Q: The target is a bacterial endonuclease: MVYWVYILFSVNAQKRYIGQTDDLDRRVREHNDPSHNTMKFTSKHPGPWVLVYSEQYETRSEAMRRERWFKSGRGRAWLDAQGIGRASPPGAD

The starting antibody Fv, numbered sequentially along each chain, is: VH: QVQLQESGPGLVKPSETLSLTCTVSGFSLSYDQVHWVRQAPGKGLEWLGVIYAMSLATYNTPFTSRLTISVDTSKNQFSLKLSSVTAADTAVYYCARLGSPGLLHWGQGTLVTVSS VL: EIVLTQSPDFQSVTPKEKVTITCRASQSVDEQLHWYQQKPDQSPKLLIKHLSKLQSGIPSRFSGSGSGTDFTLTINSLEAEDAATYYCQQSASAPWTFGQGTKLEIK

In silico complex, binder last:
């Protein structure tokens, strides 16, 4: 069984979303489906939500631990240090 | 299950563009990260860059003007193009898939020699 | 960029001995430090991930330790098939970097 930790980014919202799932295809579609209004964060901000990073784990508990880490200050700093899900200016306008 | 295999020309002339493909199986190109790493003969490993899910690429600083990494999901292929090559670009080129974490699955590598 | 410096560059070792390889980072990499083994004419093989977590299928004689900027790969009771070059690698920030490598040869 494969468990995913994943990062979505919306250019329009300039926001990152961190999630965990066992079916990444379905979950990404749900984040982008206007009729799926029960999605907490991504329904409150403009899409589209583009998958920009993911990791696979063999157990759900590993994936949940990693998801929590990504949501922490250390994990967010790590994502920034990779340039993942962040609108960094490529240079001066 | 998870397999990566690099392919491309063994010989490239100076100033031309080096083009490689990494053909993959056993994972989804839409969600996975593939890194490119090279190794000059007798030397250490050098990270070239990564393409994240759905086309976000980051390159090692010396290569930002010459390197392009891309994906073709219809062909299960990742590609590397390195322009304006010199003898210093002679190396074994690897594609590698990120695990959780670390570069877990590697291709067997392909030697590219830059020579007249 | 984060520079990783390994020590030693080369070591001739006897089977059954304990071998220690060090990796020093130019700035903190937290737990984002991994170790690879590469045998001649082969691709690198992931041994240790996230500082000390043994990759599935790797013999338990391999272990990793350290913190912040100073890291160690240990091989307890070296075996002949452990003759290889070993690399540390950081994923703390882009660009990702490797140490220069440590070559182990069997006496």
């Amino acid at each position: 069984m494969v468990y995913w930790v994943y990062i979505l980014f919306s250019v329009n919202a300039q926001k990152r979303y961190i999630g965990q799932t066992d079916d990444l295809d379905r979950r990404v579609r749900e984040h982008n489906d206007p009729s799926h209004n029960t999605m907490k964060f991504t329904s409150k901000h403009p899409g589209p939500w583009v998958l920009v990073y993911s990791e696979q784990y063999e157990t759900r508990s590993e994936a949940m631990r990693r998801e929590r880490w990504f949501k922490s200050g250390r994990g967010r700093a790590w994502l920034d240090a990779q340039g993942i899900g962040r609108a960094s200016p490529p240079g001066a306008d | 299950q998870v397999q990566l295999q690099e392919s491309g020309p063994g010989l490239v002339k100076p100033s031309e563009t080096l083009s490689l493909t990494c053909t993959v199986s056993g994972f989804s190109l839409s969600y996975d990260q593939v890194h490119w790493v090279r190794q000059a003969p007798g030397k250490g490993l050098e990270w070239l860059g990564v393409i994240y899910a759905m086309s976000l690429a980051t390159y090692n600083t010396p290569f930002t003007s010459r390197l392009t990494i891309s994906v073709d999901t219809s062909k299960n292929q990742f590609s590397l193009k390195l322009s304006s090559v010199t003898a210093a670009d002679t190396a074994v080129y690897y594609c590698a898939r990120l695990g959780s974490p670390g570069l877990l699955h590697w291709g067997q590598g392909t030697l590219v020699t830059v020579s007249s | 960029e984060i520079v990783l410096t390994q020590s030693p560059d080369f070591q001739s070792v006897t089977p059954k001995e304990k071998v220690t390889i060090t990796c020093r980072a130019s700035q903190s990499v937290d737990e984002q430090l991994h170790w690879y083994q590469q045998k001649p004419d082969q691709s690198p093989k992931l041994l240790i991930k996230h500082l000390s977590k043994l990759q599935s299928g790797i013999p338990s004689r391999f272990s990793g330790s350290g913190s912040g900027t100073d890291f160690t790969l240990t091989i307890n009771s070296l075996e002949a098939e452990d003759a290889a070059t070993y690399y540390c690698q950081q994923s703390a920030s882009a660009p990702w970097t490797f140490g220069q490598g440590t070559k182990l040869e069997i006496k």

A: All structures here are computed, and every verdict on binding is a prediction from a modelled interface, not a measurement.

Q: What happens with VH T58→D, VH S100→V and VL S93→F?

A: By the model, this design is less likely to bind than the start. Originally, VH S100 hydrogen-bonds to the backbone of target Q56 and rests against Y57, while the other two residues only graze the target. Valine has no hydroxyl to offer that backbone, which may matter, but no reliable pose emerges to check. The start remains the working design.

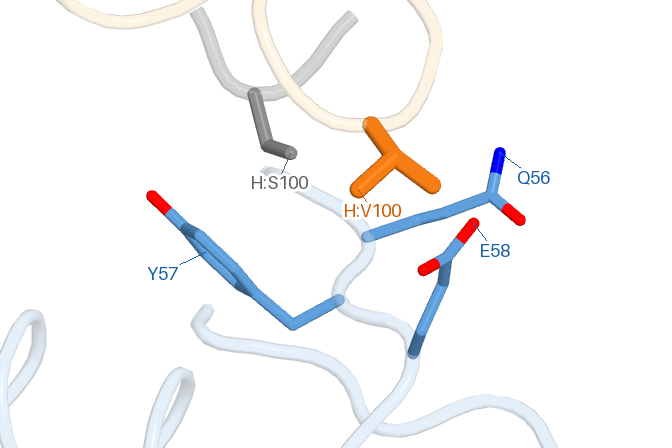
VH S100→V beside target Q56, Y57 and E58, with the old side chain gray, the new one orange and the target blue. In every panel, a dashed line is a polar contact in that particular model; a bond that most other predictions lack is treated as absent in the text.

Q: How about VH A53→Y with VL Q32→Y and A92→W?

A: Predicted binding becomes far less likely. VH A53 normally fits against target L51 and V52, VL Q32 meets target W78, and the VL A92 backbone bonds to target Q82. Three large rings may crowd these sites, though the new geometry is uncertain.

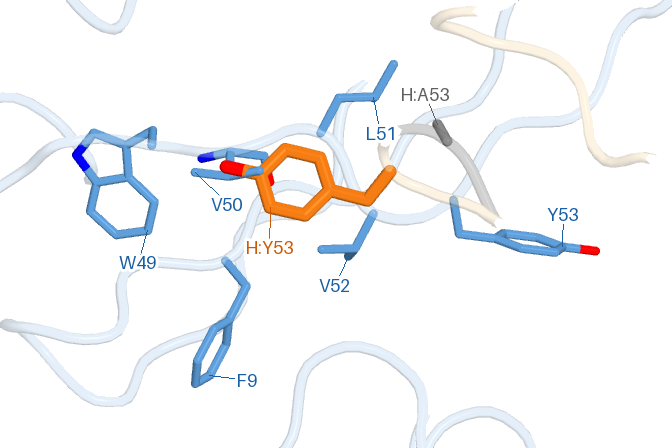
VH A53→Y laid onto the earlier pose, near target L51, V52 and Y53.

Q: And VH Q33→K with VL S91→H?

A: The model rates this pair far less likely to bind and cannot place it with confidence. VH Q33 lies against target Y53 and bonds to the S54 backbone, while VL S91 makes backbone hydrogen bonds with target W78 and Q82. Added charge or bulk could upset either arrangement.

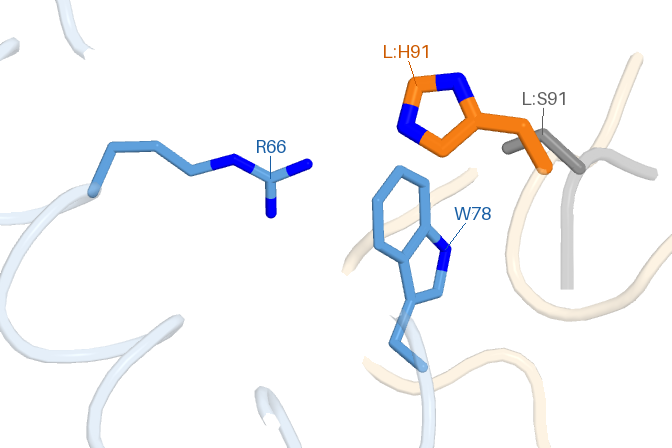
VL S91→H with target R66 and W78.

Q: What do VH A53→S, L56→I and L98→I do?

A: They leave the predicted chance of binding about the same, so none is kept. VH S53 retains target V52 but loses L51, VH I98 meets target Y53 as leucine did, and VH 56 still has no steady partner. Elsewhere, VH Y31 loses target W4.

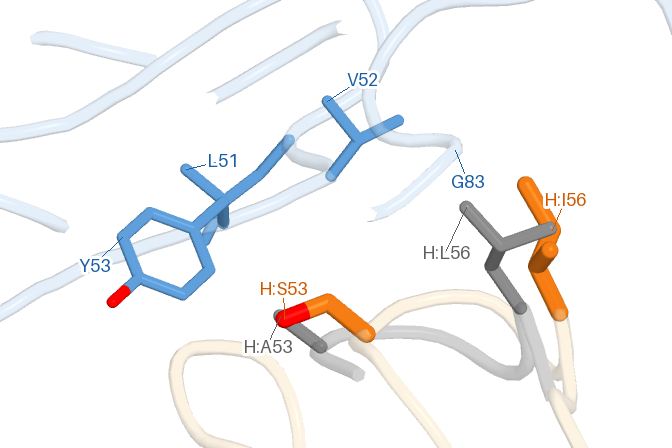
VH A53→S and L56→I with target L51, V52, Y53 and G83.

Q: What about VH L56→T with VL Q32→D and A94→Y?

A: This design is less likely to bind, by the model. It replaces VL Q32, which leans on target W78, and VL A94, which pairs backbone to backbone with target A81. VH L56 has no stable contact to lose. Without a trustworthy pose, the cause stays open.

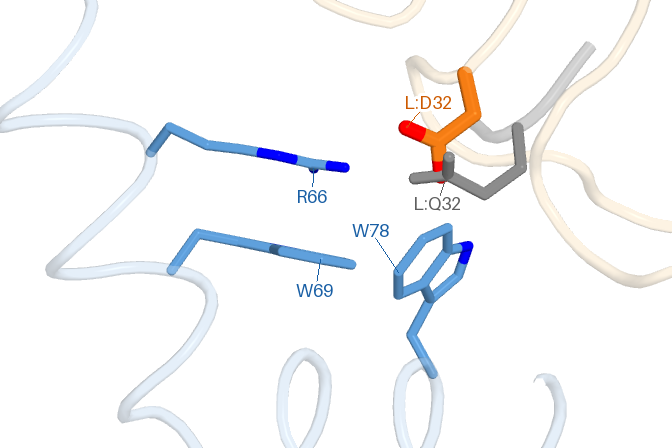
VL Q32→D with target R66, W69 and W78.

Q: And VH Q33→Y, VH M54→I and VL D30→E?

A: Binding is predicted to be less likely, and the pose is unresolved. Tyrosine may not reproduce the bond from VH Q33 to the target S54 backbone. Glutamate keeps the charge of VL D30, but its length could alter the salt bridge with target R74. VH M54 only brushes target V50 and L51 beforehand.

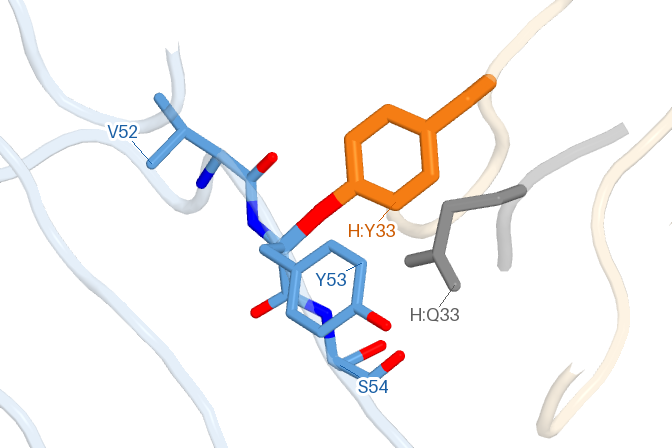
VH Q33→Y with target V52, Y53 and S54.

Q: How does VH S100→K fare with VL D30→N?

A: It is about as likely to bind, by the model, and the working design stands. VH K100 keeps target Y57 but drops the Q56 backbone bond, and VL N30 gives up the salt bridge with target R74. VH R97 and L98 also lose contacts. Possibly compensating, VH L56 gains target V52 and VL A94 gains target Q82.

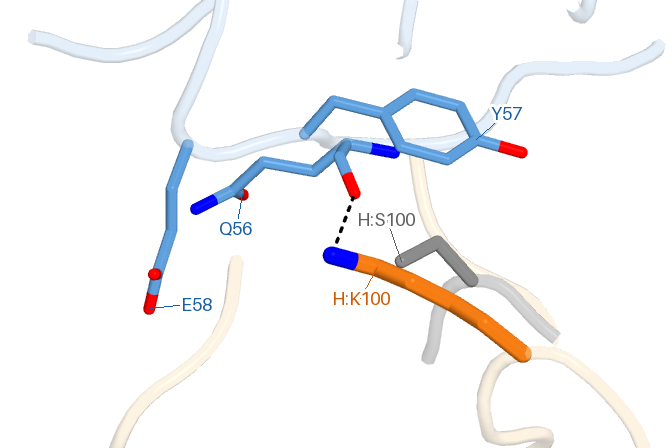
VH S100→K with target Q56, Y57 and E58.

Q: What if VH A53→S is paired with VL Q32→K?

A: The model finds binding far less likely, with no dependable pose. The serine, facing target L51 and V52, is tolerated in an earlier design, so suspicion falls on the lysine. It replaces a neutral neighbour of target W78 and might be repelled by target R66 nearby.

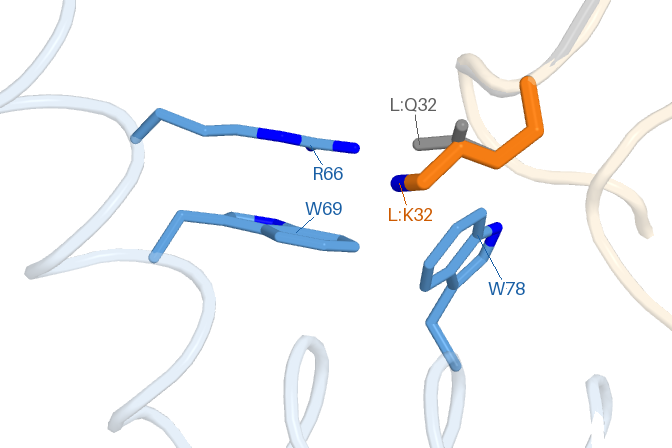
VL Q32→K with target R66, W69 and W78.

Q: And VH G99→T with VL Q32→D?

A: This one is far more likely to bind, by the model, and becomes the working design. Where glycine has no steady contact, VH T99 presses against target Q56 and forms a backbone-to-backbone hydrogen bond with it. Threonine favors an extended backbone, which plausibly suits this target strand.

VL D32 hardly reaches target W78, but VH P101 now settles against that ring. VH S100 gains target E55, while VH R97 and L98 lose target Q56 and Y53, respectively. The contacts point toward the threonine, although neither mutation is tested alone.

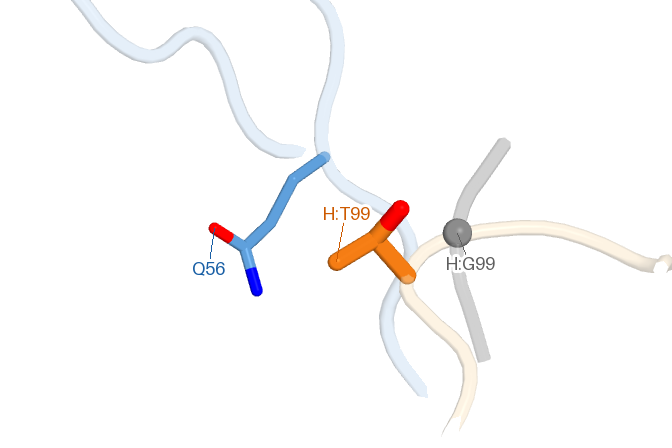
VH G99→T with target Q56.

Q: What comes of VH L56→V and S100→T?

A: The predicted likelihood of binding hardly moves, and neither is kept. VH V56 stays at the fringe by target V52, and VH T100 holds target Y57 but not E55. VH Q33 and A53 also shed some packing, at little apparent cost.

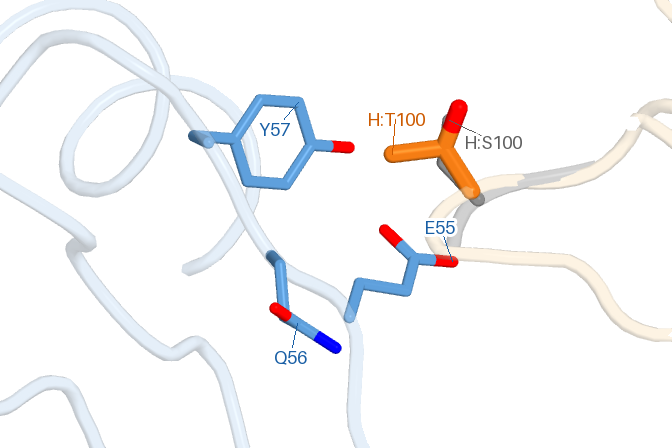
VH S100→T with target E55, Q56 and Y57.

Q: How about VH Q33→Y, VH L56→F and VL D32→V?

A: By the model, they make binding far less likely. Tyrosine again removes the amide that bonds to the target S54 backbone. Phenylalanine adds bulk where VH L56 skims target V52, R86 and A87, and valine removes a charge beside target W78. The complex is too uncertain to separate these effects.

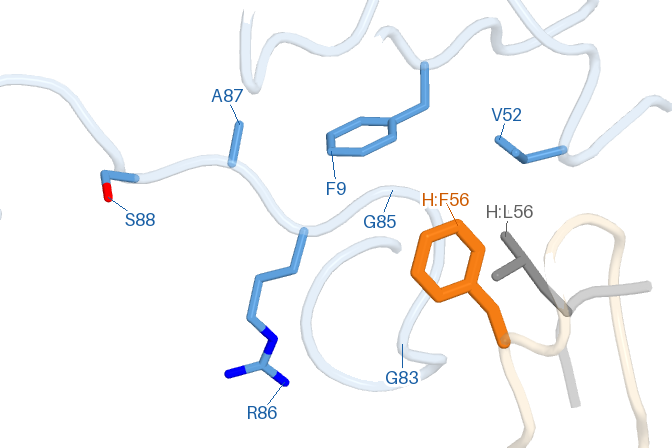
VH L56→F near target V52, R86 and A87.

Q: And VH F27→Q with Y52→V?

A: The model sees binding as about equally likely, so the working design stays. VH 27 has no lasting target contact either way. VH 52 trades target Y53 and I84 for V52, while VH L98 regains target Y53, perhaps making up for the missing ring.

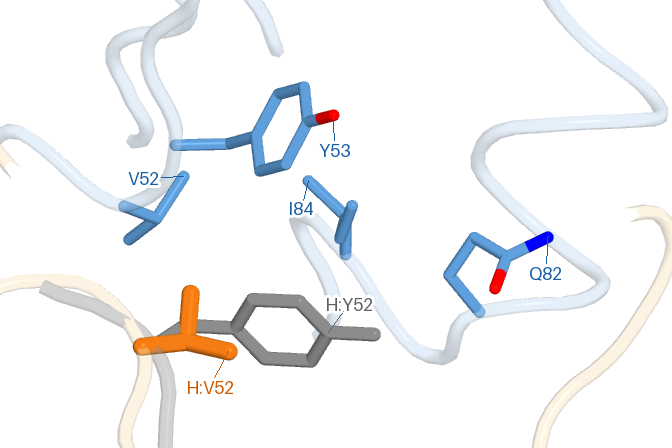
VH Y52→V with target V52, Y53, Q82 and I84.

Q: What do VH L98→Q, VH S100→Q and VL S93→K do?

A: Together they are predicted to make binding more likely, and all three carry forward. VH Q98 hydrogen-bonds to target Y53, where leucine no longer makes steady contact. VH Q100 gives up target E55, keeps Y57 and bonds to the Q56 backbone. VL K93 firms up a glancing contact with target A81. Glutamine's reach and polar tip seem to suit these sites, but the credit belongs to the group.

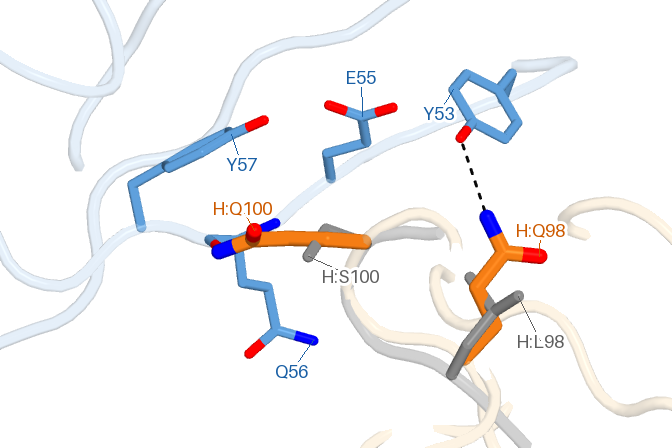
VH S100→Q and L98→Q with target Y53, E55, Q56 and Y57.

Q: And VH Q100→G with VL D32→F and L51→A?

A: That design is far less likely to bind, by the model. VH G100 loses both target Q56 and Y57, and may loosen its loop. VL F32 lies against target W69 and W78, but VH P101 loses its place on that W78 ring, and VH Y52 its bond to the target Q82 backbone. VL 51 has no steady contact in either form.

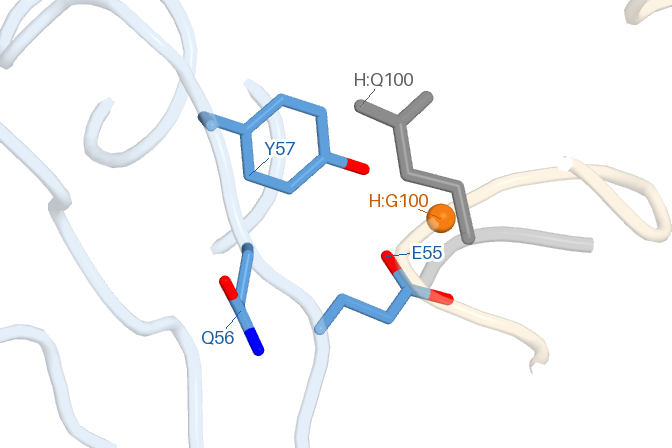
VH Q100→G with target E55, Q56 and Y57.

Q: What about VH Y31→T and Q33→N?

A: The model makes this more likely to bind, and both join the working design. VH T31 lets go of target D25 but keeps W4, L24, L51 and the backbone bond to S54. VH N33 preserves glutamine's contacts with target Y53 and S54.

Although VH Y52 loses its bond to target Q82, VH M54 now pairs backbones with target L51, and VH S55 meets target V52. The smaller side chains may let the neighbouring loop settle closer to the strand.

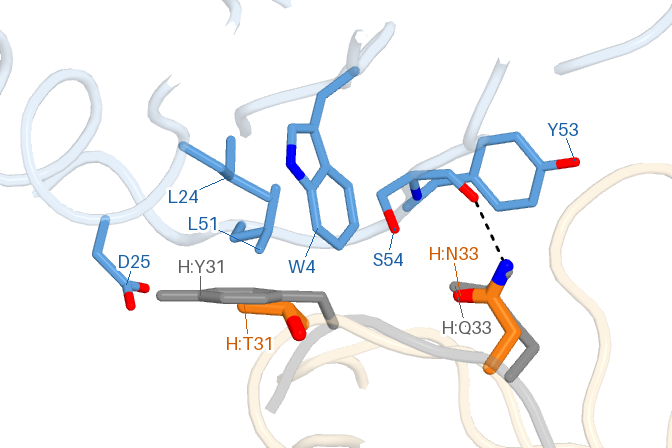
VH Y31→T and Q33→N with target W4, L24, D25, L51, Y53 and S54.

Q: How do VH T31→L and T99→N compare?

A: Binding is predicted to be about as likely as before, so neither is adopted. VH L31 exchanges target L51 for D25, and VH N99 keeps both interactions with target Q56. VH S55 takes over from M54 in bonding to the target L51 backbone, and VH L56 gains target V52 and I84.

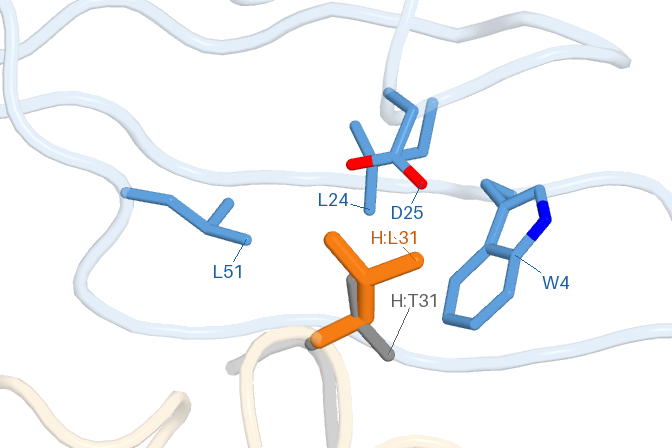
VH T31→L with target W4, L24, D25 and L51.

Q: And VH S55→E with R97→N?

A: By the model, this pair is less likely to bind. VH E55 loses serine's contact with target V52, and the bond between VH M54 and target L51 disappears. A longer, charged side chain may fit poorly by this hydrophobic stretch, though VH N97 also loses arginine's faint contact with target Q56.

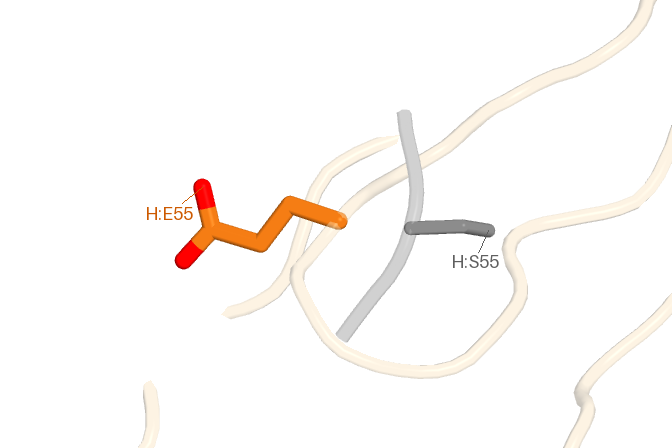
VH S55→E, with the old binder laid onto the new pose and no target residue close enough to draw.

Q: Which design is best overall?

A: The one carrying VH Y31→T, Q33→N, L98→Q, G99→T and S100→Q, plus VL Q32→D and S93→K. By the model, it is far more likely to bind than the start, and its interface is confidently predicted.

Its sequence is: VH: QVQLQESGPGLVKPSETLSLTCTVSGFSLSTDNVHWVRQAPGKGLEWLGVIYAMSLATYNTPFTSRLTISVDTSKNQFSLKLSSVTAADTAVYYCARQTQPGLLHWGQGTLVTVSS VL: EIVLTQSPDFQSVTPKEKVTITCRASQSVDEDLHWYQQKPDQSPKLLIKHLSKLQSGIPSRFSGSGSGTDFTLTINSLEAEDAATYYCQQSAKAPWTFGQGTKLEIK

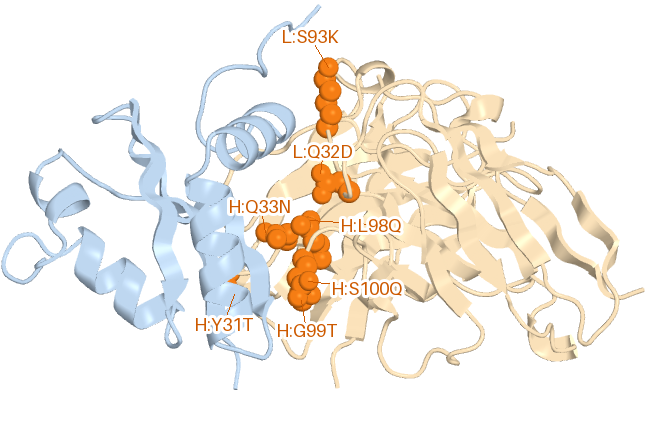
The final complex, with the target pale blue, the binder pale orange and side chains that differ from the start as orange spheres.

Q: What does this target want from a binder?

A: The predictions favor hydrogen bonds along the target strand from L51 to Q56, supplied by VH 31, 32, 33, 54 and 98 to 100. That suggests threonine or leucine at VH 31, a compact amide at VH 33, threonine or asparagine at VH 99, and glutamines at VH 98 and 100. Small residues at VH 53 and 55 fit beside target V52.

On the helical side, they favor VH P101 against target W78, with VL 91, 92, 94 and 96 hydrogen-bonding around target W78, A81 and Q82, largely through backbone. VL K93 rests on target A81, and VL K53 forms a salt bridge with target E62.

They disfavor designs with tyrosine or lysine at VH 33, glycine at VH 99 or 100, large side chains at VH 53 or 55, or lysine, valine or aromatics at VL 32. Because the mutations come in groups, each of these preferences is an inference.